Interviewer: The target is a STAS/SEC14 domain-containing protein from an Anaerolineales bacterium: MAHQFQMQDNGILYVKVSGDFTEAELEDYLTQLNAYLAPLSQDERLESFMDATELSNVSPNVRRAVNDFVKDPRFGKTAVYGTNRFVKVLIDFILRASGRTHMRYFTDKDAAWKWLENSN

The starting design is a 90-residue minibinder: NPLLPALFFLLMQLDLPGKDQDKAAKRFLRRLKKKAKGKTAEEMLAEAAQVFAELIAEFNGPDFAAEDDDEDDEDFDEEEELDEIFRQIQ

In silico complex, binder last:
């Protein structure tokens, strides 16, 4: 499986997504992600760093399923790390316009970690 | 809220050279800024989709790199432009 999950010592979940994200991978991906959500109490939130620097294509059904899944209120701050400056600007706009202020896209890895480690 | 997965993943397939990425980002924000006053966030999501389509068509055109939109401002700050856009949205 090309996607990796690793809980960090600071309590932030590291997720790396690589290559094509196909429907065949979706059930296992969501199962692993849900395993980190399930033990949270009602006032705890899962904070994540998603490394998307090696992500290629994502099928339409995967896009829809992930969008629905991340509406779960147990998600806290999520930093998405990628390499494309135009993508950063577009996603920043879309996230702010849609009211998703707990997600951000970064092209600077250190800035992403700094933002996650600031208390909110 | 339904736009993030489609746009996020569609944009991962975008193959722009690095300098064209910066030019496209600047043009995107400038065009949105000109459209922002009096708009709702939902209306601006639709405007963003339209501006994105315009930029993709221009990128595939013969003169994208030759166009001089960049002459307007040497000290372009993307974060400040985003903040200004959202100050104008209702």
């Amino acid at each position: 499986m090309a996607h990796q999950f690793q809980m960090q010592d600071n309590g932030i979940l590291y997720v790396k997504v690589s290559g094509d994200f196909t429907e065949a991978e979706l059930e296992d991906y969501l199962t692993q992600l849900n395993a980190y959500l399930a033990p949270l109490s009602q006032d705890e939130r899962l904070e994540s760093f998603m490394d998307a620097t090696e992500l290629s294509n994502v099928s339409p059904n995967v896009r829809r399923a992930v969008n629905d899944f991340v509406k779960d209120p147990r998600f806290g701050k999520t930093a998405v790390y990628g390499t494309n400056r135009f993508v950063k600007v577009l996603i920043d706009f879309i996230l702010r316009a849609s009211g998703r202020t707990h997600m951000r896209y970064f092209t600077d890895k250190d800035a992403a970690w700094k933002w996650l480690e600031n208390s909110n | 809220n339904p736009l993030l997965p489609a746009l996020f993943f569609l944009l991962m397939q975008l193959d722009l050279p690095g300098k064209d990425q910066d030019k496209a980002a600047k043009r995107f924000l400038r065009r949105l800024k000109k459209k922002a006053k009096g708009k709702t966030a939902e209306e601006m999501l639709a405007e963003a989709a339209q501006v994105f389509a315009e930029l993709i068509a221009e990128f595939n055109g013969p003169d994208f790199a030759a166009e001089d939109d960049d002459e307007d401002d040497e000290d372009f700050d993307e974060e400040e432009e985003l903040d200004e856009i959202f100050r104008q949205i209702q």

How does it sit?

Designer: Its four helices gather around the target helix spanning R85 to S98, covering hydrophobic F86, V89, L90, F93 and I94. Binder D22 and E78 form salt bridges with target R85, and binder D83 with target R96. Helix 1 also reaches target N57, R63 and Y105. All structures and binding effects here are computed estimates, which only experiments could confirm.

Interviewer: What do F9R, A25E and F52Y do?

Designer: Binder F9 rests against target L55, V58 and R63, A25 against target F86 and V89, and F52 against target F86 and L90. The variant comes out far behind the start in the prediction, with no reliable placement. Burying polar groups may be costly.

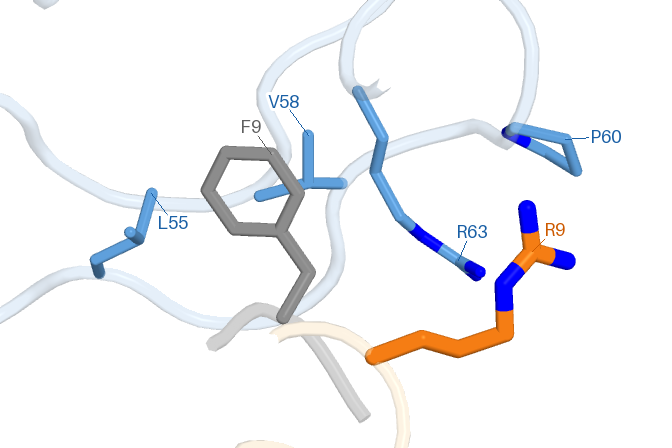
F9R is overlaid on the earlier pose near target L55, V58, P60 and R63, with the old side chain gray, the new orange and target residues blue. Only one of the repeated predictions is pictured each time, with dashes for its possible hydrogen bonds; the text counts only contacts that most of the models share.

Interviewer: And F28L, L45I and I85Q?

Designer: Binder F28 covers target F86, V89, L90 and F93, L45 meets target F93, I94 and A97, and I85 grazes target F93. The modelled interface deteriorates sharply and the pose becomes uncertain, perhaps because the fit around target F93 loosens.

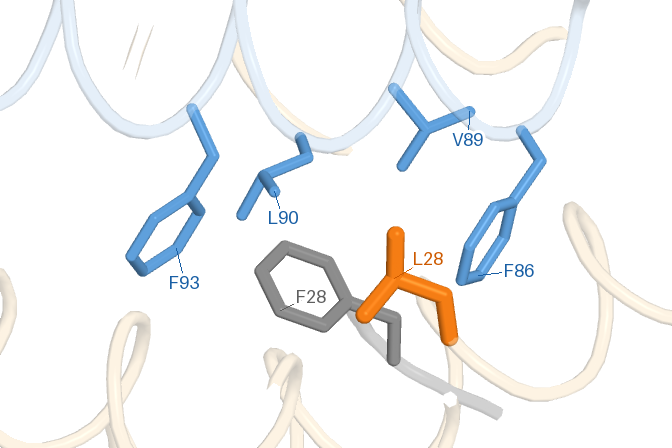
F28L is shown with target F86, V89, L90 and F93.

Interviewer: What about D22E, E78R and F86Y?

Designer: Both acids pair with target R85, while the binder's own F86 lies against target F93, R96 and A97. This falls far behind in the prediction, without a dependable pose. Repulsion between the new arginine and target R85 could contribute.

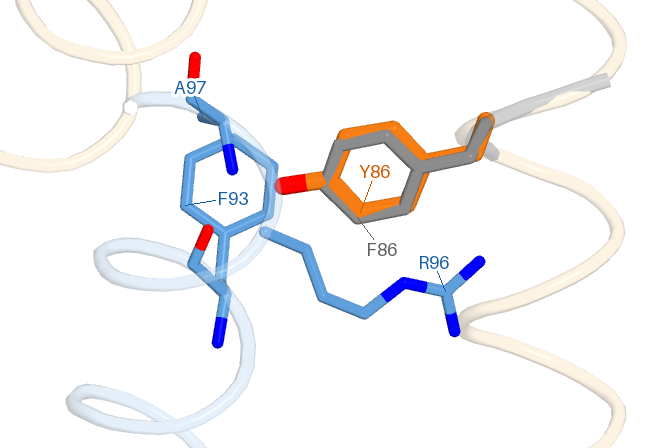
Binder F86Y is overlaid on the earlier pose beside target F93, R96 and A97.

Interviewer: How do L4A, L11A and A24L fare?

Designer: In helix 1, L4 touches target L95 and M103, and L11 target V87 and L90. In helix 2, A24 meets target F86. The modelled interface improves, making this the reference, the design that further changes build on. Binder A4 only skims target I94, while A11 and L24 keep their partners. Leucine may cover target F86 more fully, though no change is isolated.

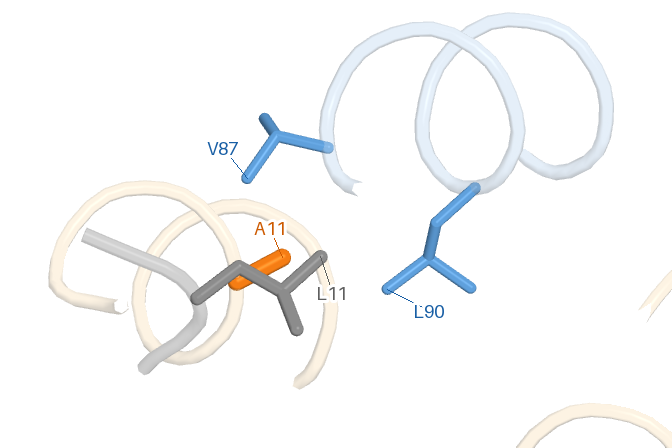
L11A appears beside target V87 and L90.

Interviewer: What happens with F9Q, F28E and F86L?

Designer: Binder F9 contacts target V58 and R63, F28 target F86, V89 and L90, and binder F86 target F93, R96 and A97. The modelled interface deteriorates greatly, and no clear pose emerges. Losing these rings while putting an acid against hydrophobic surface probably undermines the packing.

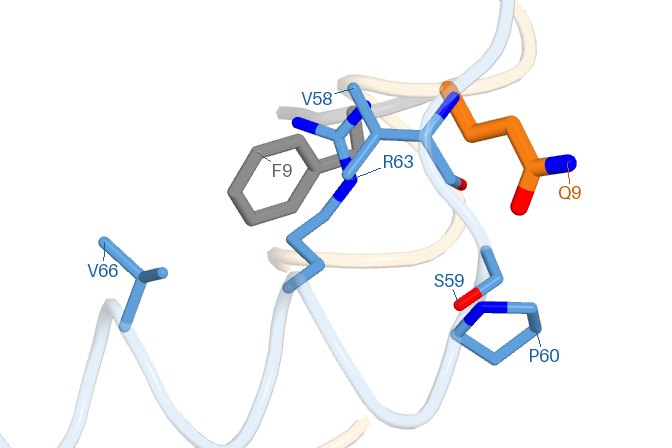
F9Q is shown with target V58, S59, P60, R63 and V66.

Interviewer: And D15E with A25E and F52Y?

Designer: Binder loop residue D15 grazes target N84, while A25 and F52 flank target F86. The prediction puts this far behind the reference. Binder E25 gains a salt bridge to target R85, and Y52 keeps its partners. Binder E78 pairs with target K88 but also nears the like-charged target D92. That repulsion and the burial of polar groups may outweigh the new bridges.

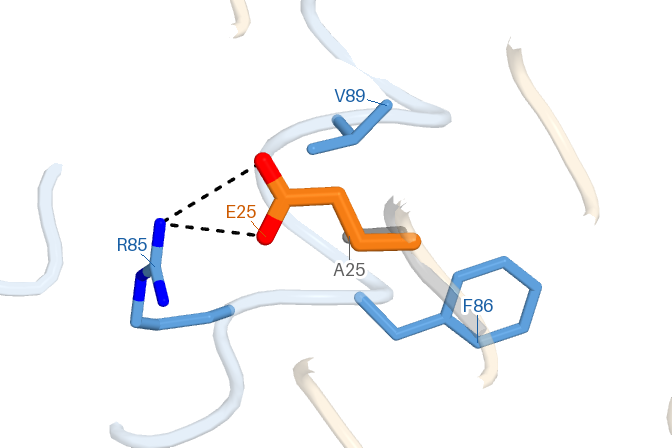
A25E appears with target R85, F86 and V89.

Interviewer: What of L10E, L14K and Q21R?

Designer: Binder L10 touches target R63. L14 covers target F86 and hydrogen-bonds through its backbone to target N84, and Q21 bonds to the backbone of target R85. The variant comes out behind in the prediction. Binder E10 now bonds to target Y105, K14 shifts to target S56 and N57, and R21 simply rests on target N84. Losing the earlier hydrogen bonds may matter.

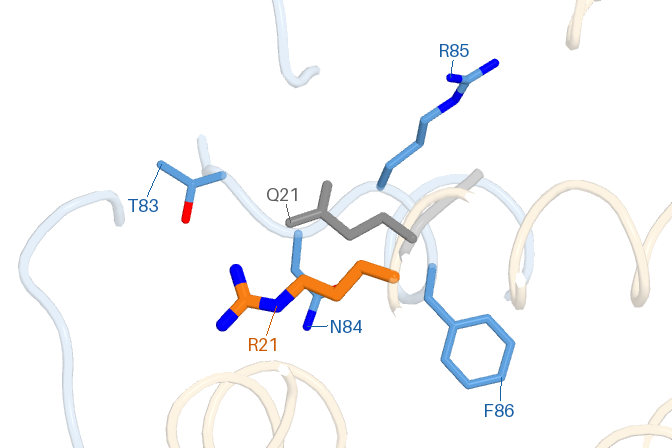
Q21R is shown with target T83, N84, R85 and F86.

Interviewer: Suppose Q21R comes with A25L and L32Y?

Designer: Along helix 2, Q21 meets target N84 and R85, A25 target F86 and V89, and L32 target F93. The modelled interface deteriorates severely, leaving the placement unresolved. Larger side chains may crowd this face.

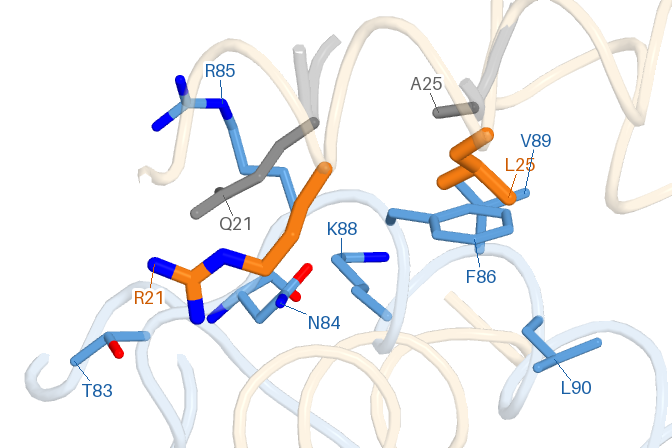
Q21R and A25L are overlaid on the earlier pose near target N84, R85, F86 and V89.

Interviewer: How about A25V, L45M and D83L?

Designer: Binder A25 faces target F86 and V89, L45 touches target I94 and A97, and D83 pairs with target R96. This lands behind in the prediction. Binder V25 keeps its partners, M45 slides to target A97 and S98, and L83 hardly reaches target R96. The missing salt bridge is one plausible cost.

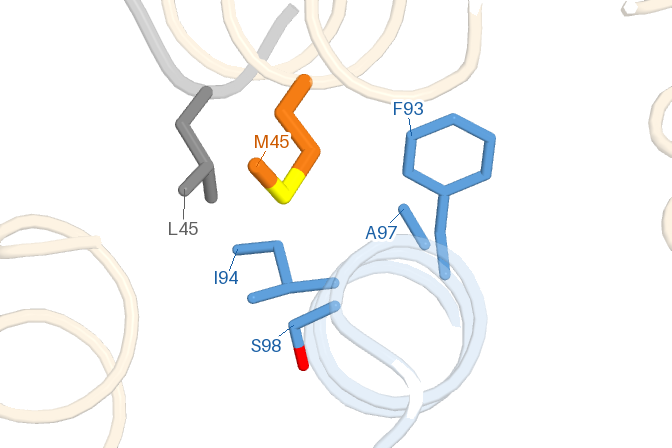
L45M appears beside target F93, I94, A97 and S98.

Interviewer: And P5D, M12L and Q13S?

Designer: In helix 1, P5 touches target N67, M12 target I91, and Q13 target N57 and the V58 backbone. The modelled interface is essentially level, so the reference stays. Binder D5 adds a salt bridge to target R100 and L12 reaches target Y105, but S13 loses the hydrogen bond to target V58. Gains and losses may cancel.

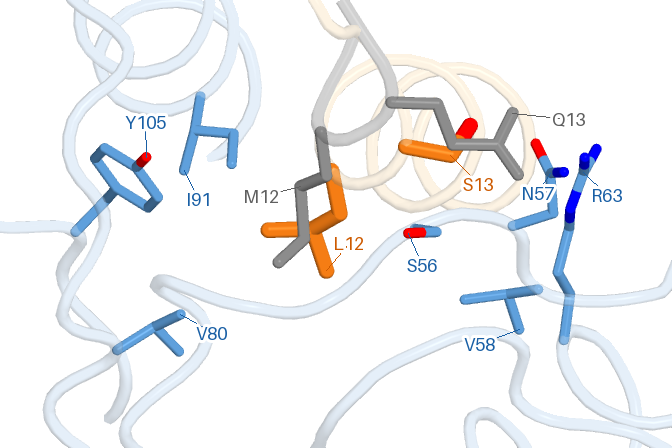
M12L and Q13S are shown with target N57, V58, R63, I91 and Y105.

Interviewer: What follows from F9Y, A25F and L55M?

Designer: Binder F9 meets target V58 and R63, A25 target F86 and V89, and binder L55 brushes target F86. The variant comes out far behind in the prediction, with no trustworthy pose. A ring may not fit at position 25.

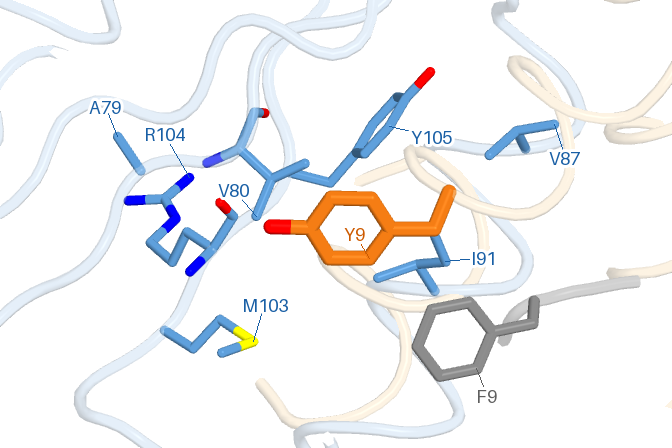
F9Y is overlaid on the earlier pose, with target V80, V87, I91, M103 and Y105 drawn.

Interviewer: And F52H, E78R and I85E?

Designer: Binder F52 contacts target F86 and L90, E78 touches target V89, and I85 skims target F93. The modelled interface deteriorates steeply, and the placement is uncertain. Added polarity near the target's rings, or positive charge near its R85, could be responsible.

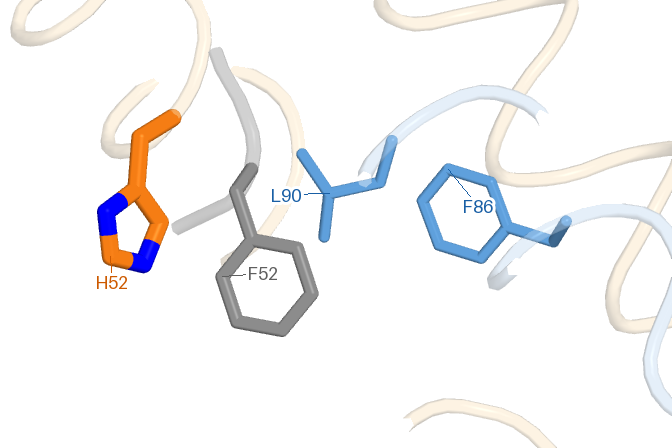
F52H is overlaid on the earlier pose beside target F86 and L90.

Interviewer: What do L24Q, F28L and L32M do?

Designer: Binder L24 covers target F86, F28 spans target F86, V89 and L90, and L32 meets target F93. The modelled interface deteriorates. Binder Q24 and M32 keep their partners, but L28 loses target V89, suggesting that leucine lacks the ring's reach.

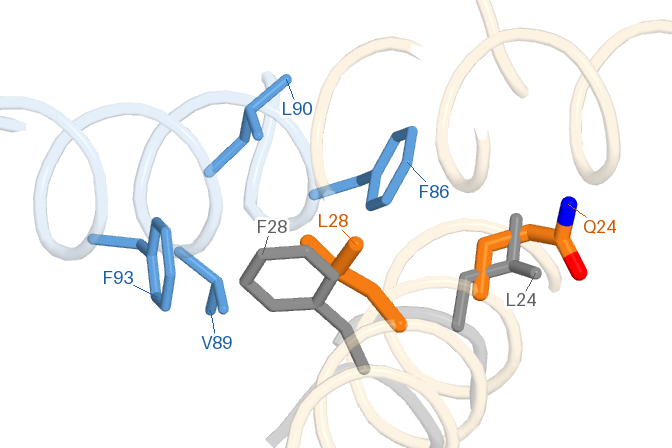
F28L and L24Q appear with target F86, V89, L90 and F93.

Interviewer: How do P5S, L16V and F52L fare?

Designer: Binder P5 touches target N67, loop residue L16 grazes target N84 and F86, and F52 in helix 3 meets target F86 and L90. This comes out far ahead in the prediction and becomes the reference. Binder S5 hydrogen-bonds to target N67, while V16 and L52 keep their partners. Binder A11 gains target I91, and M12 gains target V80 and Y105. A smaller hydrophobic residue at 52 may let helix 1 settle closer, but the changes share the credit.

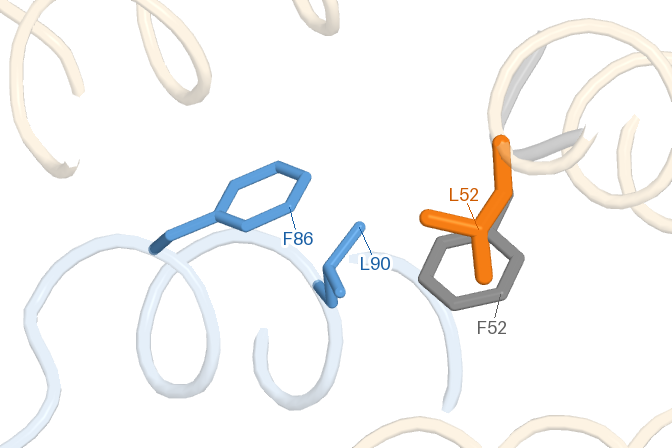
F52L is shown beside target F86 and L90.

Interviewer: What about S5P and E78P?

Designer: Binder S5 bonds to target N67, and E78 in helix 4 touches target V89. The modelled interface improves, and both changes enter the reference. Each proline rests against the same partner as before, and binder F9 gains target V66. The serine's hydrogen bond therefore looks dispensable. Proline might steady the backbone around 78, though the contacts explain little.

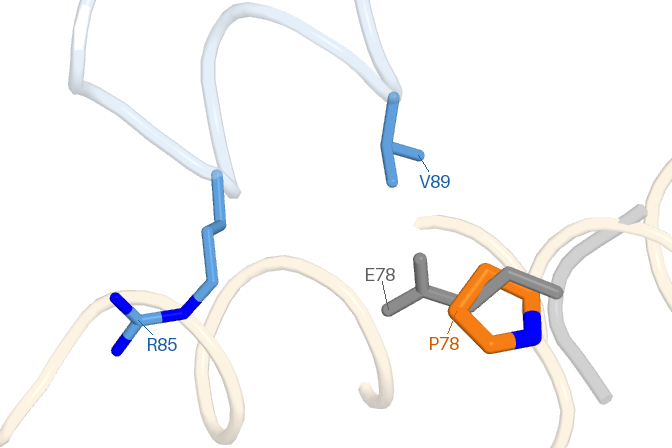
E78P appears with target R85 and V89.

Interviewer: And L7V, L32F and F86V?

Designer: Binder L7 touches target I94, L32 target F93, and binder F86 target F93, R96 and A97. The prediction places this far behind, without a settled pose. Valines may leave gaps, while the added ring may crowd target F93.

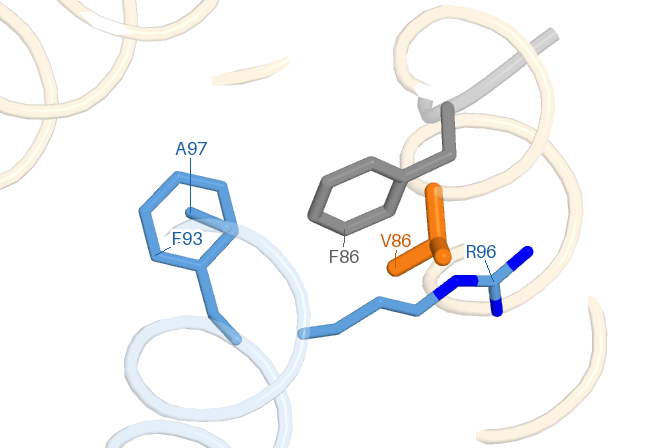
Binder F86V is overlaid on the earlier pose beside target F93, R96 and A97.

Interviewer: Which design is best overall?

Designer: The one carrying L4A, L11A, L16V, A24L, F52L and E78P. It comes out far ahead of the start in the prediction, with a confidently modelled interface: NPLAPALFFLAMQLDVPGKDQDKLAKRFLRRLKKKAKGKTAEEMLAEAAQVLAELIAEFNGPDFAAEDDDEDDEDFDPEEELDEIFRQIQ

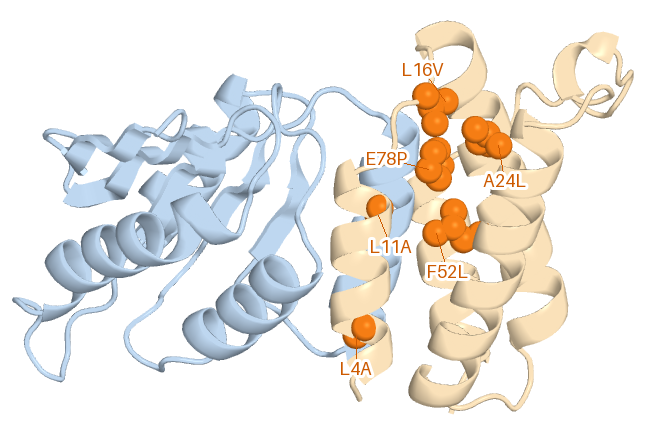
The final complex shows the target in pale blue, the binder in pale orange and side chains differing from the start as orange spheres.

Interviewer: What does this target want from a binder?

Designer: The changes come in groups, so preferences at single positions are inferences. The predictions favor close hydrophobic cover of the target helix from F86 to A97. On the binder, that means phenylalanine at 28 and 86, leucine at 7, 24, 32, 45 and 52, and alanine at 11 and 25, with proline accepted at 78. Binder F8, F9 and M12 extend the packing. At the edges, binder D22 and D83 pair with target R85 and R96, and binder Q13 and Q21 hydrogen-bond to the target backbone. The predictions disfavor bulk or charge at binder position 25, polar rings at 52, arginine at 21 or 78, and replacing the phenylalanines at 9, 28 and 86.